# Nanobody mutations against a putative transcriptional regulator

An arginine on one helix of the target, a putative transcriptional regulator, gave the binding site a positive charge among valines, prolines and other small residues. All structures and binding effects described here were computed, and none was measured.

Target sequence: MSEMSENGRCEDLVADCRLRAATDLFAHTWDPVVLAALRPGPRRRHELRVVIGGMSDKVLTEALRRLGSHGLVARRPVAQAPTRIEYALTALGESLVDGPMRALGDWITEHGDELLDGQDNPAETRHRPTTV

Starting nanobody (VHH): QVQLVESGGGLVQAGGSLRLSCAASGFLFFAFVMGWYRQAPGKQRELVAAINIGGDAKYADFVKGRFTISRGNAKNTVYLQMNSLSVEDTAVYYCATLINLDIDTSKAEYWGQGTQVTVSS

Co-folded model of the target and the binder:
């Protein structure tokens, strides 16, 4: 009987690893922000810092590393200035931003107040029909 | 798709104040630099103020400390507080998403319909 991989490989738990990889994407507050900031096109590191704001250089470095390790963001030289580095969504990154992330955003835009009201006032929501 | 709806415009006397609001719908609001533009009759649209995701703001020189841009994280809303208004501030004000925070090189991606601000002497 095979055991769980100590090296983090998904050899024995394929379904769990795929689910975990998907949920890990949203475990870090800045990762979806960096992905969305690349939607208009490639950006250099300092441009990402300026567009996003409120994020340290170390936090951006860690986010870019994670997104790169998942194949969502590519690090590449600028075509006309190869000593300069830019970051861009990969095809997989674009599919994630335009598909699941857009869908989640649309759902939150439509239902976010409902979701927050349920969390903040569960008892009042149930007491609304006091007329029995 | 991002939709932007401005409100809060109207008629105000010189020296008065107005607060413009821009309600955004769409997942990507929190990842956009937001801005306010204005267009007076017969003039080109000009950037008034911009704000990045983290709340850092930039202003055109003509604002001279009279206006404040802000954003409400929970409401997907951008605000422009306008104080000490003069007749020269009369214009249609537009909310927009911006590619960059730079006043001089910034380029708008999505636009609202605009709200009229009229300052009477």

Numbering is sequential along each chain, without an antibody scheme. Initially, the binder's CDR1 reached target V33, A36, R39, V51 and T109, while CDR2 hydrogen-bonded to the backbone of target V50 and I52. CDR3 met target P40 and R43, and its E109 formed a salt bridge with target R39. Each variant was made from the best design so far, called the parent, and compared with it.

1. F27Y+V33E changed CDR1, where binder F27 grazed target G105, D106 and T109, and binder V33 rested on target V51. Predicted affinity fell sharply, and no reliable binding pose emerged. A carboxylate against a nonpolar valine was a plausible cause, although the tyrosine may have contributed.

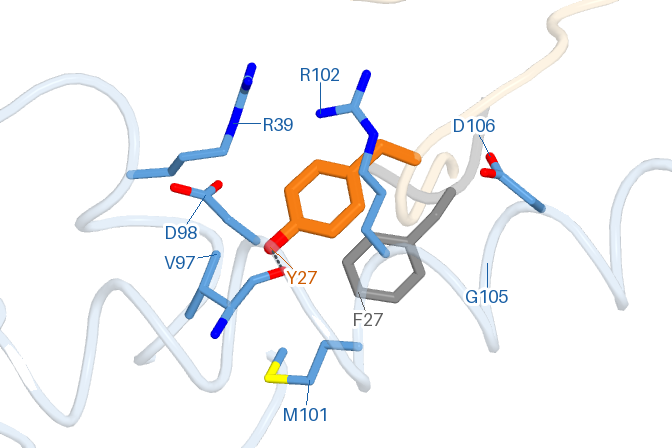
F27Y near target M101, R102, G105 and D106, with the old side chain gray, the new one orange and target residues blue. Only one of the repeated predictions is pictured each time, with dashes for its possible hydrogen bonds; only those that persist from model to model count as bonds in the text.

2. G26N+F30I+L101N altered binder G26, whose backbone hydrogen-bonded to target T109, F30, which lay against target V33, and L101, which brushed target V50. The variant ranked far worse and could not be placed confidently. Reduced hydrophobic surface or the loss of glycine's backbone freedom could each have been responsible.

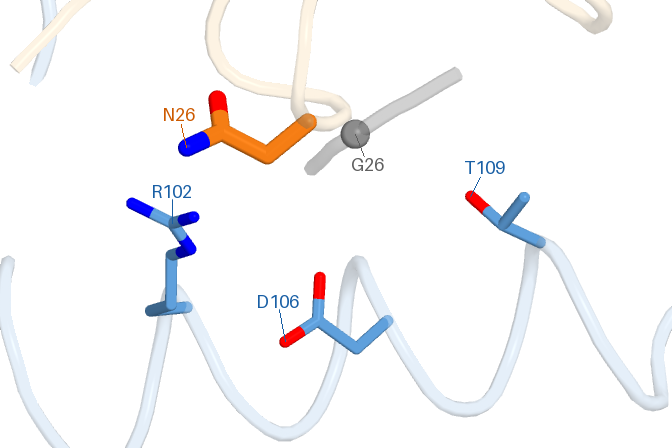
G26N with target R102, D106 and T109.

3. G54L+I99L affected two backbone contacts. Binder G54 shared a main-chain hydrogen bond with target I52, while binder I99 leaned on target P40 and bonded through its backbone to target R43. The pair was predicted to be deleterious, leaving the pose uncertain. Leucine may have crowded the close backbone approach at position 54, though altered branching at 99 could also have mattered.

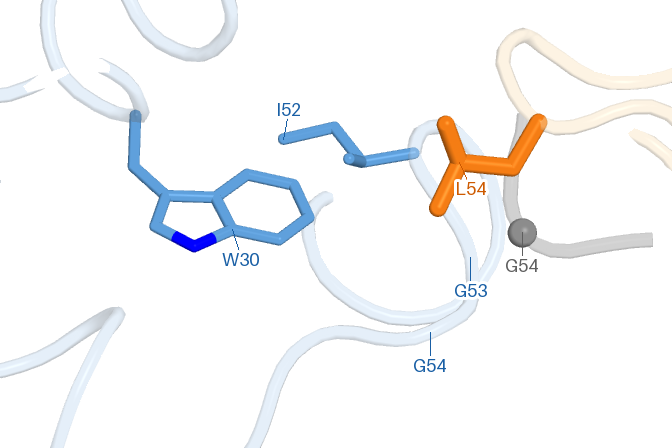
Binder G54L with target W30, I52, G53 and G54.

4. F32Y+L101F enlarged binder F32, which lay against target R39, and L101, which only just reached target V50. Predicted affinity rose, and this variant became the parent. Y32 kept the packing and added a hydrogen bond to R39, while F101 settled against V50. Both the hydroxyl beside an arginine and the broader ring beside a valine made chemical sense, but this comparison could not divide the credit.

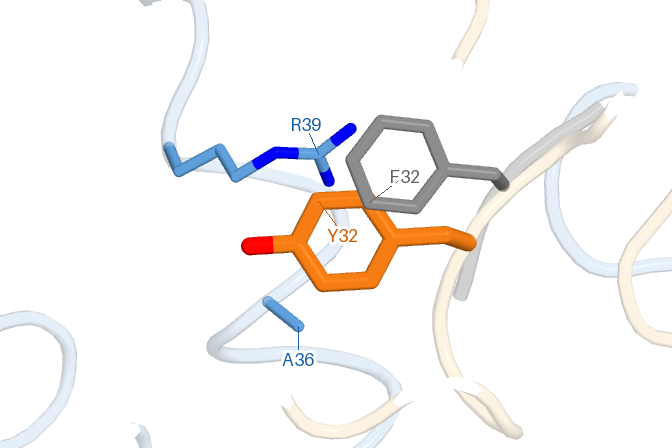
F32Y with target A36 and R39.

5. N52Q+D56S changed CDR2, where binder N52 hydrogen-bonded to the backbone of target V50 and contacted target V51, and binder D56 skimmed target G53. The variant ranked far worse, with no dependable pose. Glutamine's extra methylene may have pushed the amide past its backbone partner, although the serine's effect was not separated.

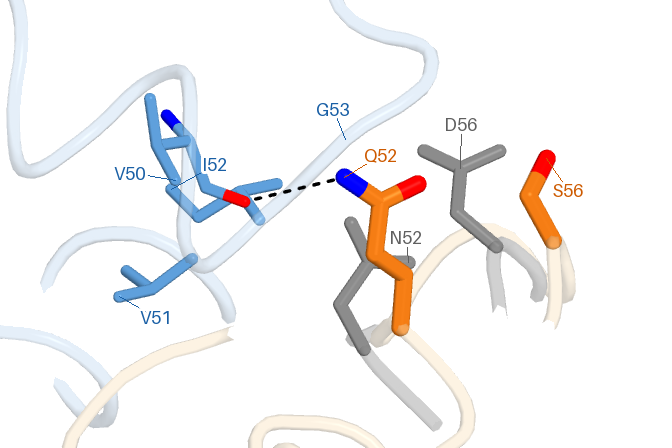
N52Q+D56S with target V50, V51, I52 and G53.

6. G26R+F30S+F101R replaced binder G26, by then only lightly touching target R102 and D106, and the rings of F30 and F101, which covered target V33 and V50 respectively. Predicted affinity fell steeply, and the complex could not be modelled with confidence. Polar side chains were probably poor substitutes for aromatic packing on two valines.

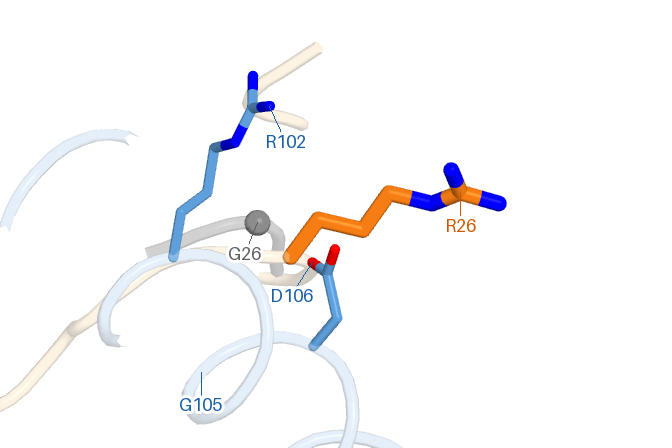
G26R, overlaid on the parent's pose, with target R102, G105 and D106.

7. I53P mutated a CDR2 residue that contacted target V33, V51 and I52 and shared a backbone hydrogen bond with V51. It was predicted to be beneficial and was carried forward. P53 retained the packing on target V33 and I52 but lost both interactions with V51. Binder N52 gained contact with target I52, and the backbone of binder L98 bonded to target R39, while binder Y32 lost its hydrogen bond to that arginine. Proline restricts backbone rotation, so it may have held CDR2 in a shape suited to the site.

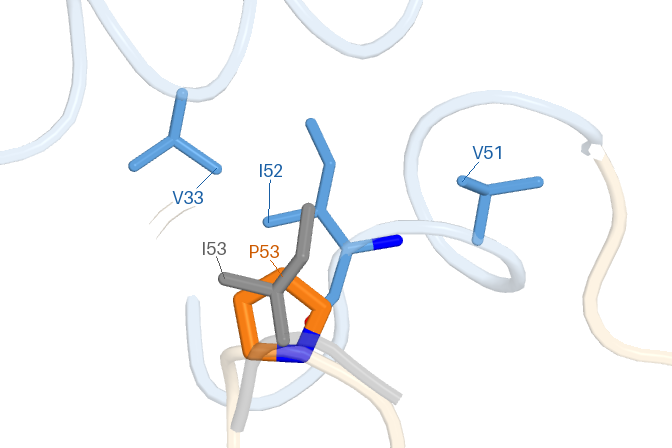
I53P with target V33, V51 and I52.

8. G54V+D56H+E109Q involved binder G54, bonded to the backbone of target I52, binder D56, at the fringe of target G53 and G54, and binder E109, paired with target R39. The variant ranked far worse and gave no trustworthy pose. Glutamine cannot form the salt bridge, and branched valine may have fitted poorly where glycine sat, so either was a possible cause.

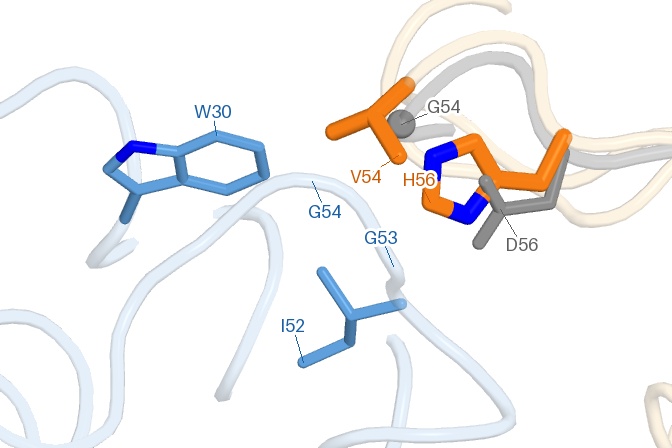
Binder G54V+D56H, overlaid on the parent's pose, with target W30, I52, G53 and G54.

9. G54L+N100W replaced the binder glycine bonded to target I52 and the CDR3 asparagine hydrogen-bonded to target R43. The combination was predicted to be strongly deleterious, and its binding mode was unresolved. Tryptophan is much larger than asparagine and lacks its side-chain oxygen, which may have compounded any crowding at binder position 54.

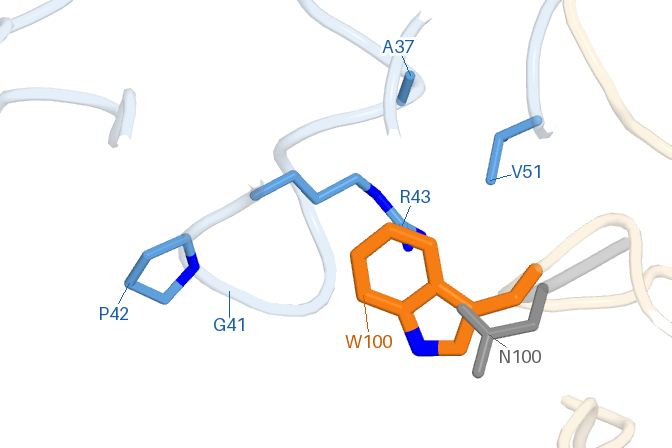
N100W, overlaid on the parent's pose, with target G41, P42, R43 and V51.

10. L28E+G54V+D56K changed binder L28, nestled against target M101, L104 and G105, along with binder G54, the backbone partner of target I52, and D56, which grazed the target's adjoining glycines. Predicted affinity fell by a wide margin, without a convincing pose. Burying a charge in a nonpolar patch was likely costly, but the CDR2 mutations offered another explanation.

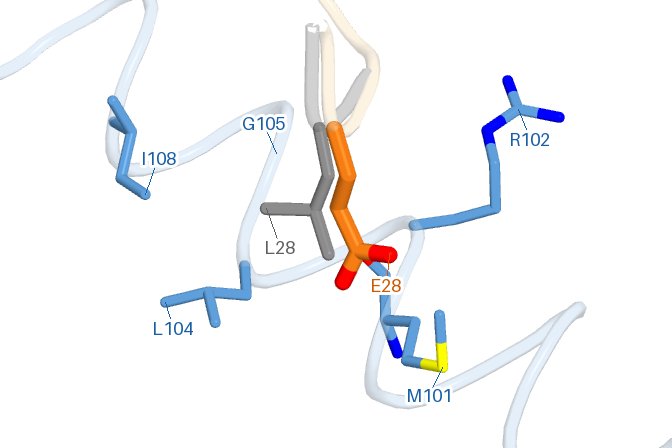
L28E, overlaid on the parent's pose, with target M101, L104, G105 and I108.

11. Y32S+G54L+I99W spanned all three binder loops: Y32 lay on target R39, G54 bonded to target I52, and I99 contacted target P40 and R43. The variant ranked far worse, and no pose could be assigned reliably. Removing a ring from the arginine while adding bulk at two backbone contacts may have spoiled the fit in several places.

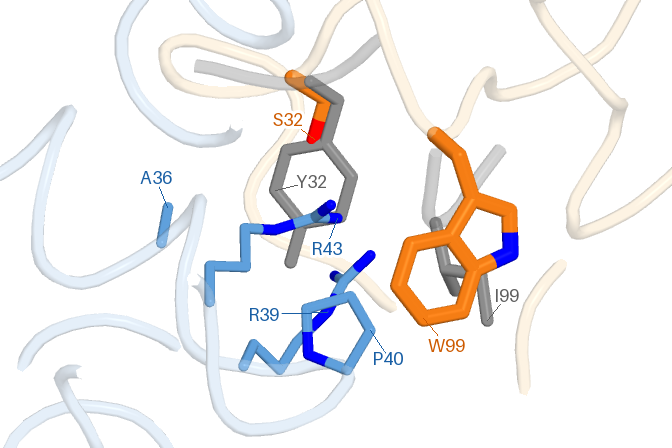
Y32S+I99W with target A36, R39, P40 and R43.

12. I99E put an acid where the binder's isoleucine sat against target P40 and made a backbone hydrogen bond to target R43. It was predicted to be neutral, so the parent was retained. E99 preserved both contacts, suggesting that this position did not require a fully hydrophobic side chain. Despite the nearby arginines, it gained no salt bridge.

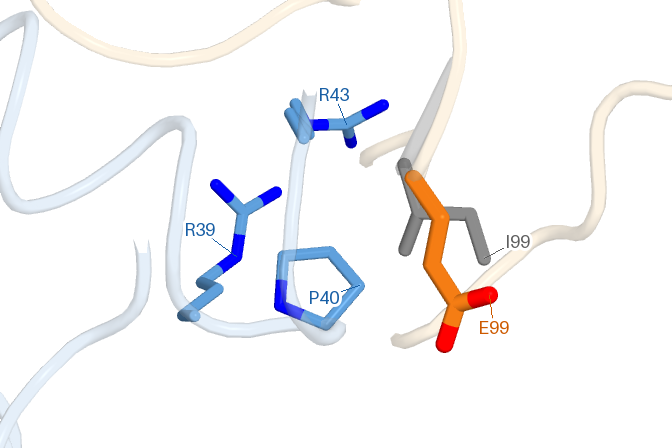
I99E with target R39, P40 and R43.

13. Y32H+D56T exchanged the binder tyrosine lying against target R39 and the aspartate brushing target G53 and G54. Predicted affinity fell. H32 merely grazed target A36, T56 had no persistent contact, and target R39 lost both its hydrogen bond to binder L98 and its salt bridge to binder E109. The larger ring may have held the arginine in place for those partners, although D56T could have played a part.

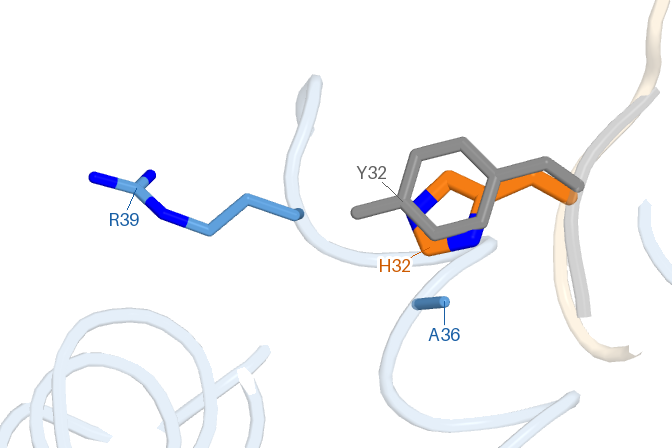
Y32H with target A36 and R39.

14. K58A+I99D+K107E changed binder K58, in slight contact with target V50, I99, engaged with target P40 and R43, and K107, which had no stable target contact. The variant ranked better and became the parent. D99 kept the packing on P40 and the backbone bond to R43, while neither A58 nor E107 touched the target consistently. The contacts did not explain the gain. A more negative binder may have suited the site's arginines, but no mutation was isolated, and an acid at 99 alone had been neutral.

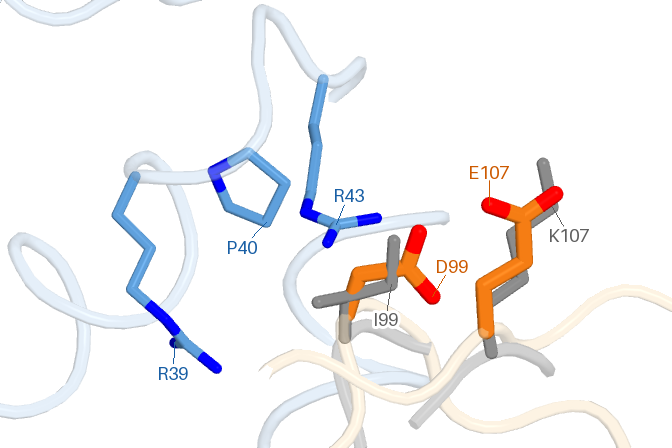
I99D+K107E with target R39, P40 and R43.

15. F101L restored the original leucine where the binder's phenylalanine rested on target V50. Predicted affinity fell sharply, and the parent stayed. L101 scarcely reached V50, binder Y32 and L98 lost their contacts with target R39, and binder N100 lost its hydrogen bond to target R43. This single mutation suggested that the ring supported the surrounding interface as well as covering the valine.

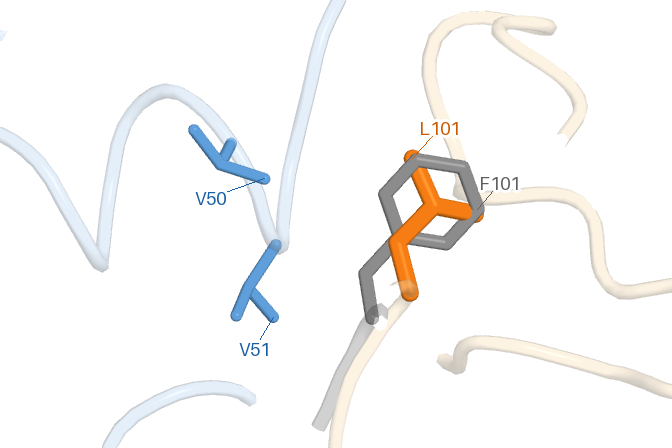
F101L with target V50 and V51.

The best design was variant 14, which carried F32Y+I53P+K58A+I99D+L101F+K107E. It ranked far better than the starting nanobody and had a confidently predicted interface.

Final sequence: QVQLVESGGGLVQAGGSLRLSCAASGFLFFAYVMGWYRQAPGKQRELVAAINPGGDAAYADFVKGRFTISRGNAKNTVYLQMNSLSVEDTAVYYCATLDNFDIDTSEAEYWGQGTQVTVSS

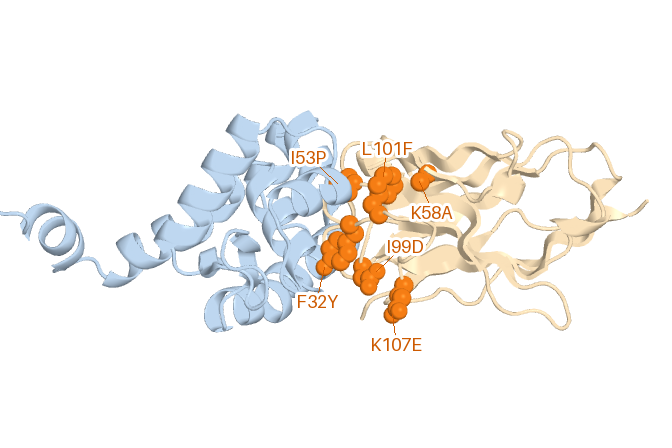
The final complex, with the target pale blue, the binder pale orange and side chains that differ from the start as orange spheres.

Overall, the predictions favored a binder that covered the target's nonpolar patches and surrounded its arginines. The clearest evidence, from single mutations, supported phenylalanine at binder position 101 against target V50 and proline at 53 against target V33 and I52. Target R39 was best served by a large aromatic at binder 32, the backbone of L98 and an acid at 109. Target R43 bonded to binder N100 and to the backbone of position 99, which accepted isoleucine or an acid. Extra negative charge on the binder was favored only as a combination.

Less directly, the predictions favored keeping hydrophobic side chains at binder 28, 30 and 33, a short amide at 52 and glycine at 54. Every variant that replaced this glycine ranked worse, though always alongside other mutations. The changes to avoid, by these predictions, were added bulk at the CDR2 backbone contacts, polar or charged groups on the nonpolar patches, and smaller side chains at binder 32 and 101.